An arginine stood out on the target, a bacterial DUF4143 domain-containing protein. It projected from a helix beside a leucine-rich surface, offering both a charged tip for pairing and a long stem for packing. The structures and binding effects described here all came from computation, and none was measured at the bench.

Target sequence: MERHDISHPKALTDCVDHSLVSSVSSGILTNTGHLLENLVFTALRRLCPDISYYRTRGGREVDFIVTLRGRSRMLVQACESLAEPQTRKREISALSEAMEEQGLTDGTIVTRNEDERLETPGGVINILPAWRFLLELPESAE

Starting minibinder, 63 residues: DDEKAGDAFLNVMYFIVYAEKKYSKEELLKKAEQKVKEFNEKYGFSEESLKIIDKKIRIFIFN

Computed backbone of the complex, before any changes:
Amino acid sequence: MERHDISHPKALTDCVDHSLVSSVSSGILTNTGHLLENLVFTALRRLCPDISYYRTRGGREVDFIVTLRGRSRMLVQACESLAEPQTRKREISALSEAMEEQGLTDGTIVTRNEDERLETPGGVINILPAWRFLLELPESAE
Amino acid sequence: DDEKAGDAFLNVMYFIVYAEKKYSKEELLKKAEQKVKEFNEKYGFSEESLKIIDKKIRIFIFN
């Protein structure tokens, strides 16, 4: 079982830029996958400081591995859209591999608007729209 | 409808995350609440949805 100690995700570092903040502040919701990943990271970080980037033995990456208080460990991908078939396969394959390595039967992909429950041989992958994921998070570290 | 309320909430959450260094928390809350009001005027949300959105926005800003 391998989990890399990465202090913060690279994609989130790239997304936290003042010029990007100005674009989002103007109210334009463009297709910006890095912005969704940063939104999910920011929400999770406020609940759990032990958020990490995960890389499988096969070199595949999952955006977040996190443990929320009172809950089991979570693997979370952030992906604006799974409409493109190769993107969908890549995200699902990476998450499935990570679930197997971590001994988890659940994994989550946070998307802009997609809502789907995938049953795989290794467990359930929950594809959630970002608004629902954010609403389902605990309200505080309580 | 629920999808429109969810999309509005997500829009406001993006604003909060990417504007939080620009404004005080009080200013950020005021602006976020105004954005929710504007979305509600355009799309018409249920009172239950508005309560949930307003609560989550407040919690997210102030932690």
């Amino acid at each position: 079982m391998e989990r890399h100690d990465i202090s913060h995700p690279k994609a989130l570092t790239d997304c936290v830029d003042h010029s990007l903040v100005s674009s989002v502040s103007s109210g334009i919701l463009t297709n910006t996958g890095h912005l969704l990943e940063n939104l999910v990271f920011t929400a999770l970080r406020r609940l759990c400081p032990d958020i990490s980037y995960y890389r499988t033995r096969g070199g595949r990456e999952v955006d977040f591995i996190v443990t929320l208080r009172g809950r089991s460990r979570m693997l979370v991908q952030a992906c604006e859209s799974l409409a493109e078939p190769q993107t969908r396969k890549r995200e699902i394959s990476a998450l499935s591999e990570a679930m197997e390595e971590q001994g988890l039967t659940d994994g989550t992909i946070v998307t802009r608007n997609e809502d789907e429950r995938l049953e795989t041989p290794g467990g359930v992958i929950n594809i959630l729209p970002a608004w629902r994921f954010l609403l389902e998070l605990p309200e505080s570290a309580e | 409808d629920d999808e429109k309320a969810g999309d509005a909430f997500l829009n406001v959450m993006y604003f909060i995350v990417y504007a939080e260094k620009k404004y005080s928390k009080e200013e950020l809350l005021k602006k976020a609440e105004q954005k929710v009001k504007e979305f509600n005027e355009k799309y018409g949300f249920s009172e239950e949805s508005l309560k949930i959105i307003d609560k989550k926005i407040r919690i997210f800003i102030f932690n």

That arginine, Arg46, formed a salt bridge with binder Glu20 and touched binder Phe60 and Asn63. The binder's first helix lay across target Leu35, Leu39, Trp131 and Leu134, while its third helix reached the target stretch from Leu135 to Glu139. Each mutant was made from the best design so far, called the parent, and compared with it.

The first mutant changed phenylalanine 60 to tyrosine in the binder's third helix. The phenylalanine had rested against target Thr42, Ala43 and Arg46. This mutation was predicted to improve binding, and the mutant became the parent. In a shifted pose, Tyr60 stayed against Ala43 and Arg46, reached target Leu134 and hydrogen-bonded to its backbone. The hydroxyl probably supplied a polar anchor while the ring continued to pack.

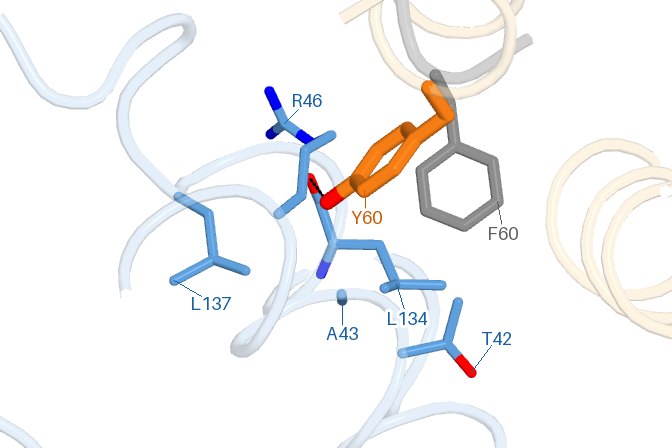
Binder phenylalanine 60 (gray) to tyrosine (orange), with target Thr42, Ala43, Arg46, Leu134 and Leu137 in blue. The close-ups each come from a single predicted structure, whose polar contacts are dashed; a bond that most other predictions lack is treated as absent in the text.

Next came phenylalanine 15 to tyrosine together with lysine 56 to methionine. Binder Phe15 had no lasting contact, whereas Lys56 touched target Leu135 and hydrogen-bonded to the backbones of Leu135 and Leu137. Predicted binding was reduced, and the parent stayed. Tyr15 found no partner, and Met56 lay against target Leu134 and Leu135 in an altered pose. Losing the lysine's hydrogen bonds was a plausible cause, although this mutant could not separate the two mutations.

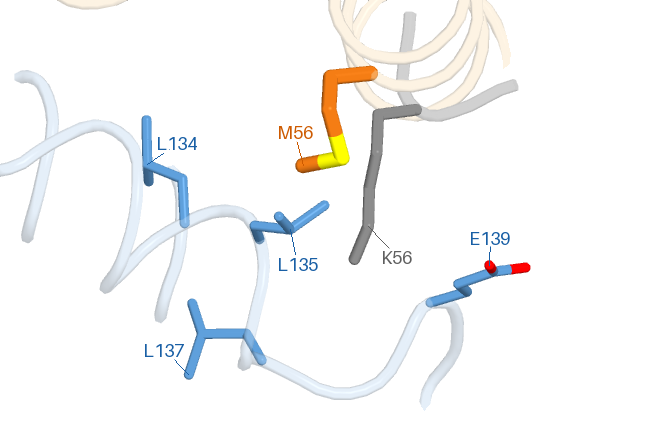
Binder lysine 56 to methionine, beside target Leu134, Leu135, Leu137 and Glu139.

In the first helix, tyrosine 14 to tryptophan enlarged a ring that sat on target Leu35 and Leu39. The mutation was expected to hurt severely and was discarded. The binder could no longer be placed with confidence, so there were no new contacts to interpret. The double ring may have been too bulky for this spot.

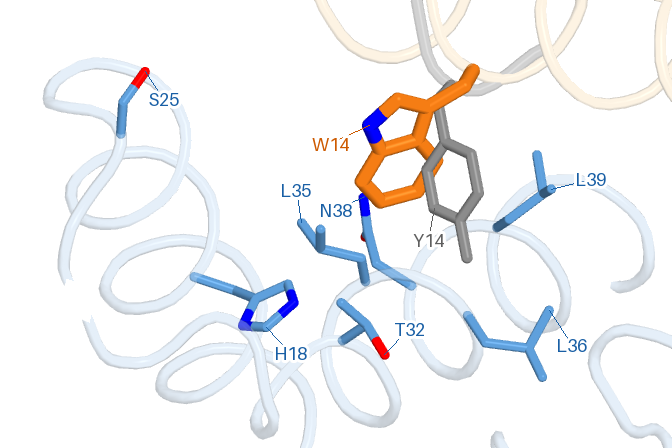
Binder tyrosine 14 to tryptophan, with target residues including Leu35, Leu36, Asn38 and Leu39.

Lysine 56 to tyrosine replaced the amine that bonded to the target backbone at Leu135 and Leu137. It was predicted to weaken binding, so the lysine remained. Tyr56 leaned on target Leu134 and Leu135, the binder moved, and Tyr60 lost its hydrogen bond to Leu134. New contacts with target Arg112 apparently did not compensate. As with methionine, packing seemed a poor substitute for an amine facing backbone carbonyls.

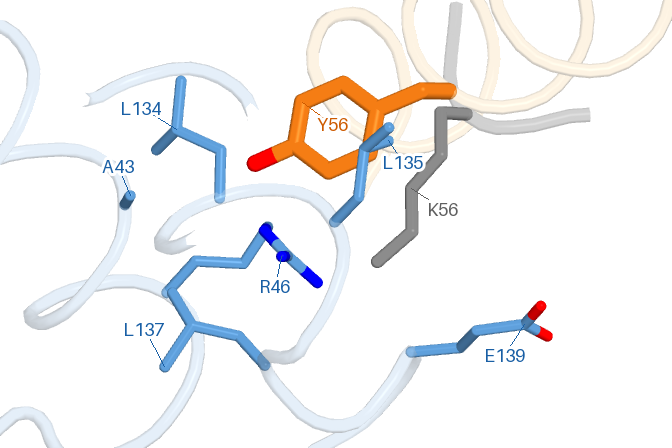
Binder lysine 56 to tyrosine, with target residues including Leu134, Leu135, Leu137 and Glu139.

Methionine 13 to tryptophan altered a first-helix residue lying against target Leu39 and Leu134. This was predicted to be strongly deleterious and was not kept. No reliable pose emerged. Methionine can bend to fit between hydrophobic neighbors, and a large, rigid ring presumably could not.

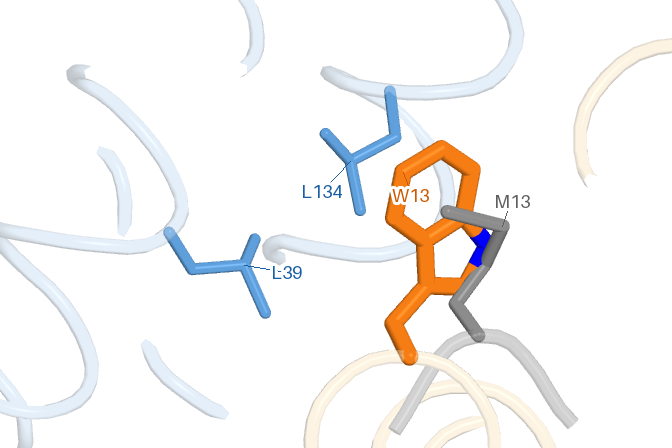
Binder methionine 13 to tryptophan, next to target Leu39 and Leu134.

Two third-helix mutations followed, isoleucine 52 to arginine and isoleucine 59 to tryptophan. Ile52 had touched target Leu135, and Ile59 target Glu139. The pair was expected to help, and both were carried forward. Arg52 still touched Leu135, while Trp59 spanned target Arg46 and Glu139. As the pose adjusted, binder Glu20 regained its salt bridge to Arg46, and Lys56 replaced Lys55 as the partner of Glu139. A broad ring suits an arginine's flat tip and long stem, but this mutant alone could not assign the credit.

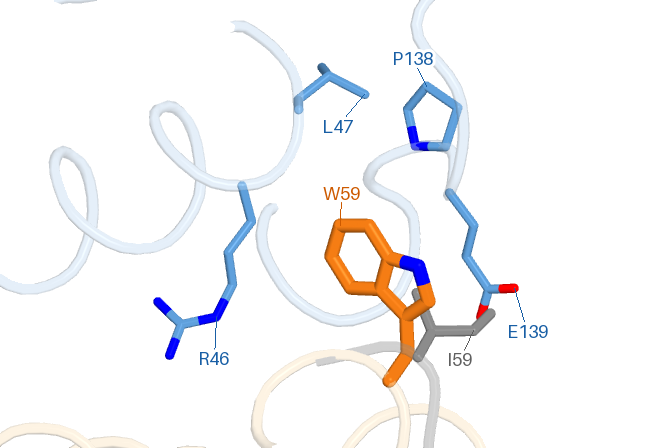
Binder isoleucine 59 to tryptophan, among target Arg46, Leu47, Pro138 and Glu139.

Isoleucine 57 to valine trimmed a third-helix side chain with no persistent target contact. Predicted binding was essentially unchanged, and the parent was retained. Valine also stayed clear of the target, which probably explained why the missing methyl group mattered little.

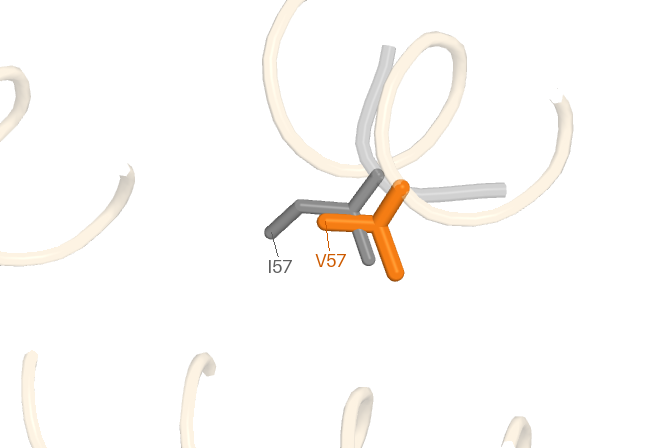
Binder isoleucine 57 to valine, with no target residue near enough to draw.

Valine 17 to tyrosine put a large ring on the first helix, where the valine had touched only target Thr42. The mutation was predicted to strengthen binding and joined the parent. Tyr17 reached target Leu35 and Asn38 as well as Thr42. The pose changed too: binder Tyr18 settled on Leu35, and Tyr60 traded its hydrogen bond to target Leu134 for one to Thr42. The ring likely covered surface that valine was too short to reach.

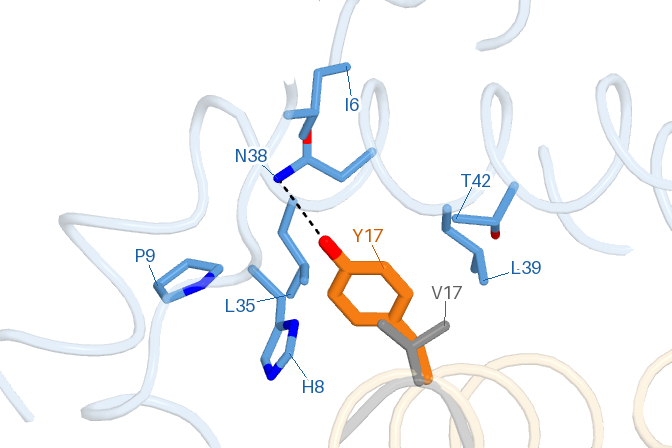
Binder valine 17 to tyrosine near target Leu35, Asn38, Leu39 and Thr42, with the old binder overlaid on the new pose.

Next door, tyrosine 18 to glutamate exchanged a ring resting on target Leu35 for an acid. This was predicted to be neutral and was not adopted. Glu18 only grazed Leu35, while binder Tyr60 picked up target Leu39. The packing at position 18 therefore seemed to contribute little.

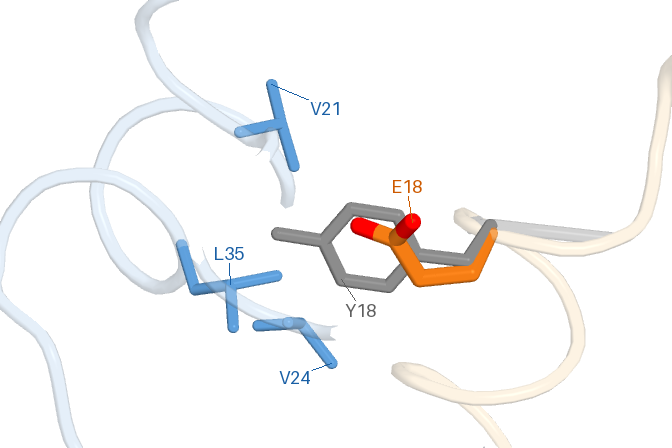
Binder tyrosine 18 to glutamate near target Val21, Val24 and Leu35, with the old binder overlaid on the new pose.

Tryptophan 59 to isoleucine restored the original residue while leaving binder Arg52 in place. The tryptophan had covered target Arg46 and Glu139 and hydrogen-bonded to the Glu139 backbone. The reversal was predicted to impair binding greatly, so Trp59 stayed. Isoleucine touched only Glu139, binder Lys56 ceded its salt bridge to Lys55, and Tyr60 left target Thr42. This isolated the tryptophan's value in the current parent, where it seemed both to grip the target and to position its neighbors.

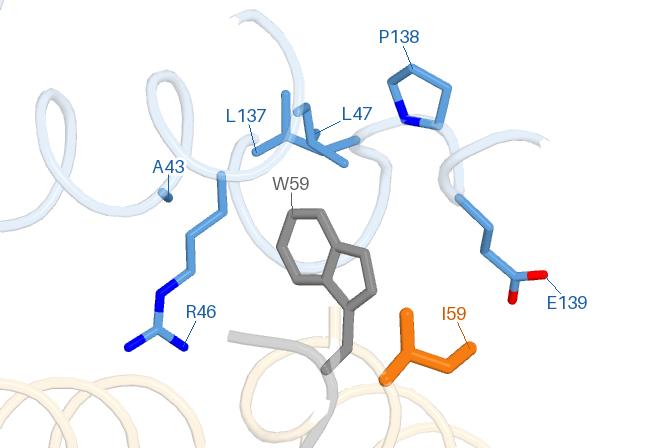
Binder tryptophan 59 to isoleucine, with target residues including Ala43, Arg46, Leu47 and Glu139.

Another mutant combined tyrosine 17 to aspartate with isoleucine 53 to methionine. Tyr17 had covered target Leu35, Asn38 and Thr42, while Ile53 only brushed target Leu135. Together they were expected to hurt, and neither was kept. Met53 remained marginal, and Asp17 scarcely reached target Asn38, Leu39 and Thr42. The binder also lost the Glu20 salt bridge and the bond from Tyr60 to Thr42. A short, charged residue probably could not replace the ring, although a methionine effect was not excluded.

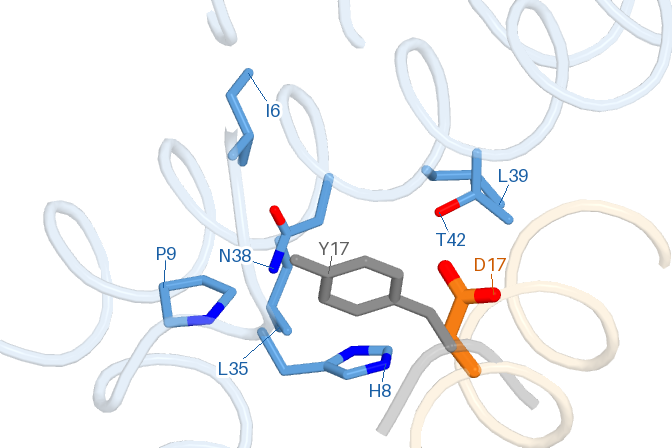
Binder tyrosine 17 to aspartate, with target residues including Leu35, Asn38, Leu39 and Thr42.

Tyrosine 17 to tryptophan changed the same ring over target Leu35, Asn38 and Thr42. Predicted binding was sharply reduced, and the parent stood. Tryptophan touched the same residues, but the binder shifted: Tyr18 left Leu35, and Tyr60 swung from Thr42 back to target Leu134. The contacts at position 17 did not explain so large a loss; the wider ring may have disturbed how the whole binder sat.

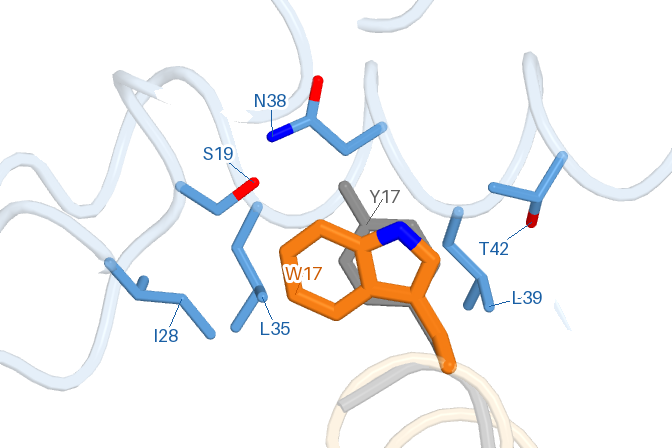
Binder tyrosine 17 to tryptophan near target Leu35, Asn38, Leu39 and Thr42, with the old binder overlaid on the new pose.

With tyrosine 14 to leucine, an aliphatic side chain replaced the ring on target Leu35 and Leu39. The mutation was expected neither to help nor to hurt, and the tyrosine was retained. Leu14 touched both leucines, and binder Tyr60 gained contact with Leu39. Position 14 apparently needed hydrophobic packing more than a ring or hydroxyl.

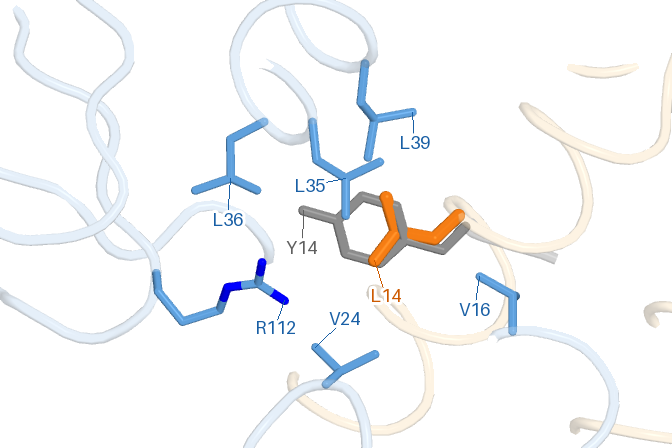
Binder tyrosine 14 to leucine, with target residues including Leu35, Leu36, Leu39 and Arg112.

Phenylalanine 9 to leucine made a similar exchange earlier in the first helix, where the ring met target Trp131, Leu134 and Leu135. It was predicted to weaken binding greatly and was dropped. Of those partners, Leu9 kept only Leu135, and the pose moved. Despite new contacts elsewhere, leucine seemed to lack the reach and flat face needed to cover this patch.

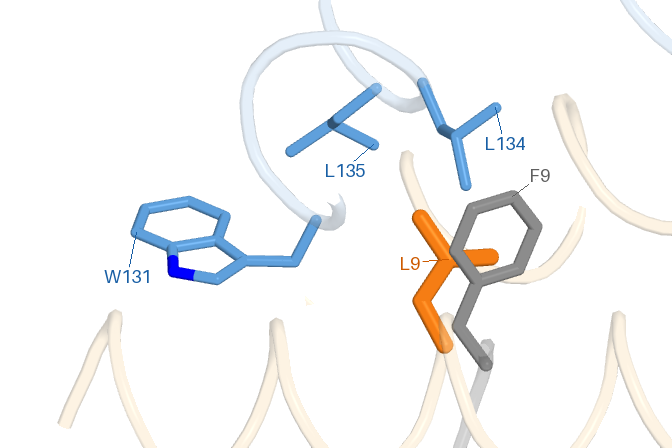
Binder phenylalanine 9 to leucine, beside target Trp131, Leu134 and Leu135.

Phenylalanine 15 to methionine changed a first-helix residue that had no stable partner on the target. Predicted binding was about the same, leaving the parent in place. Met15 made only glancing contact with target Val16, consistent with a position at the margin of the interface.

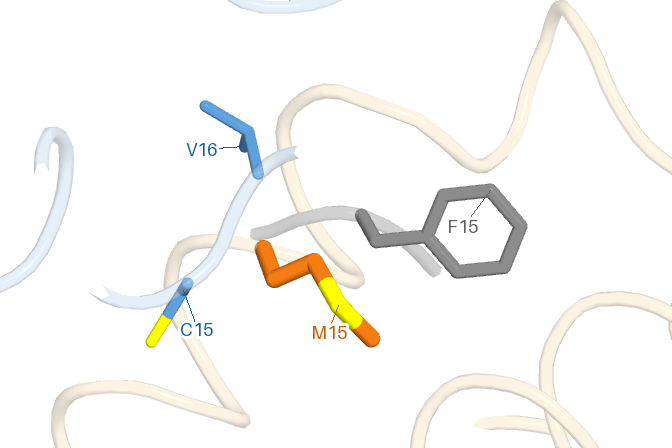
Binder phenylalanine 15 to methionine, near target Cys15 and Val16.

Tyrosine 14 to phenylalanine was then paired with phenylalanine 15 to valine. Tyr14 had lain on target Leu35 and Leu39, and Phe15 had no regular contact. The combination was predicted to be neutral and was not carried forward. Phe14 kept both leucines and added target Leu29, Leu36 and Arg112, while Val15 remained unengaged. Touching more residues did not by itself yield stronger predicted binding.

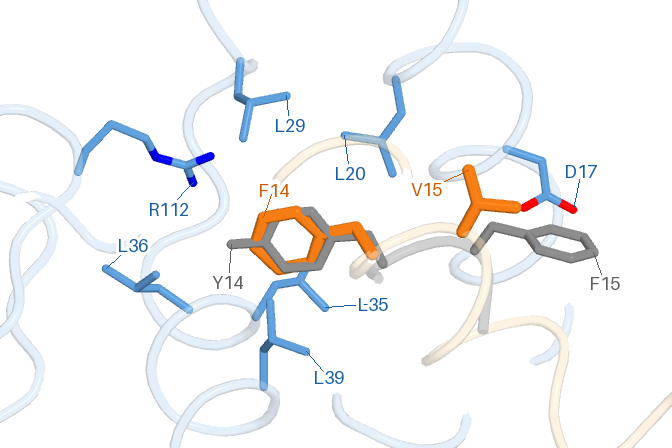
Binder tyrosine 14 to phenylalanine and phenylalanine 15 to valine, with target residues including Leu29, Leu35, Leu36, Leu39 and Arg112.

Lysine 21 to glutamine came with tyrosine 60 to histidine. Binder Lys21 had made no sustained contact, whereas Tyr60 lay against target Thr42, Ala43 and Arg46 and hydrogen-bonded to Thr42. The mutant was predicted to impair binding severely and was set aside. Gln21 stayed off the target. In a shifted pose, His60 kept Ala43 and Arg46 and added a hydrogen bond to the arginine, but lost Thr42. The shorter ring was the likelier cause, though it was not tested alone.

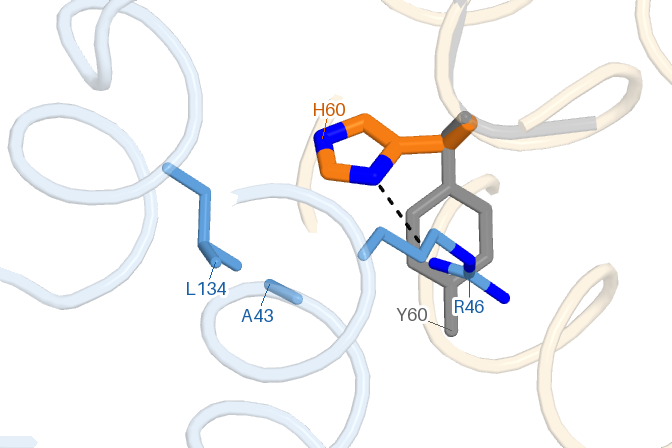
Binder tyrosine 60 to histidine near target Ala43, Arg46 and Leu134, with the old binder overlaid on the new pose.

Leucine 10 to tryptophan enlarged a first-helix residue that touched target Ala130. The mutation was predicted to be deleterious, and the leucine stayed. Trp10 additionally reached target Leu36, Leu39, Arg112 and Leu134, and the binder moved. These added contacts did not account for the loss, though fitting the ring may have forced a less favorable pose.

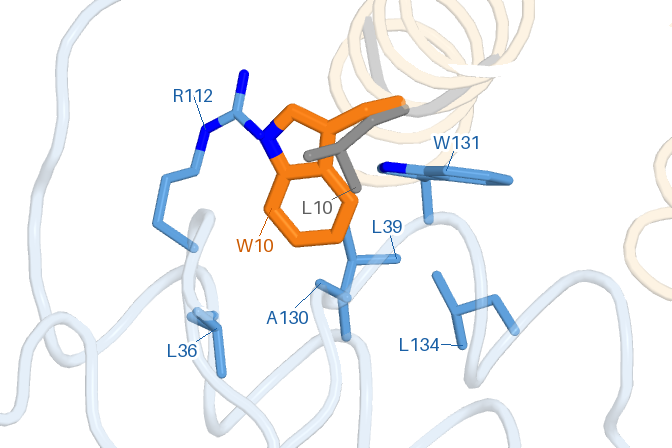
Binder leucine 10 to tryptophan, among target Leu36, Leu39, Arg112, Ala130, Trp131 and Leu134.

The best design overall carried valine 17 to tyrosine, isoleucine 52 to arginine, isoleucine 59 to tryptophan and phenylalanine 60 to tyrosine. Its predicted binding was greatly improved over the start, and its interface was modelled with confidence.

Final sequence: DDEKAGDAFLNVMYFIYYAEKKYSKEELLKKAEQKVKEFNEKYGFSEESLKRIDKKIRWYIFN

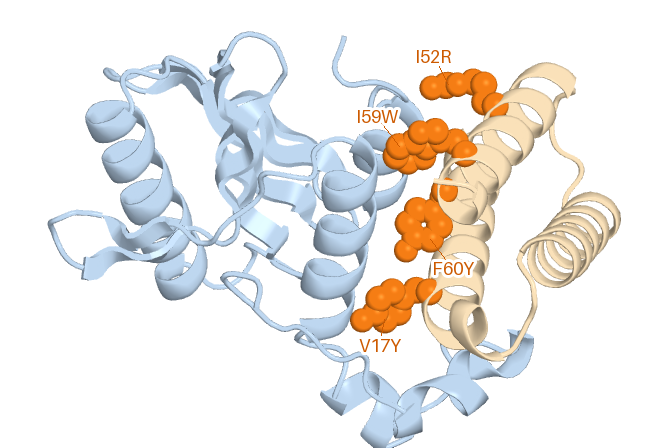
The final complex, with the target pale blue, the binder pale orange and the side chains that differ from the start as orange spheres.

Taken together, the predictions favored a first helix whose side chains matched the target's hydrophobic surface in size. On the binder, that meant phenylalanine at 9 against target Trp131, Leu134 and Leu135, leucine at 10 against Ala130, flexible methionine at 13 against Leu39, and tyrosine at 17 across Leu35, Asn38 and Thr42. Position 14 accepted tyrosine, phenylalanine or leucine, and positions 15, 18 and 57 tolerated the substitutions tried.

On the binder's third helix, the predictions favored side chains that combined packing with polar bonds: lysine at 56 for the target's Leu137 backbone and Glu139, tryptophan at 59 across Arg46 and Glu139, and tyrosine at 60 against Arg46 with a hydrogen bond to Thr42. Binder Glu20 supplied the arginine's counter-charge but was never varied, and the contribution of binder Arg52 was never isolated.

The predictions argued against tryptophan at binder positions 10, 13, 14 and 17, against shrinking the rings at 9 and 59, and against trading Lys56 for an uncharged packing residue. Aspartate at 17 and histidine at 60 also looked unfavorable, though each was seen only alongside another mutation.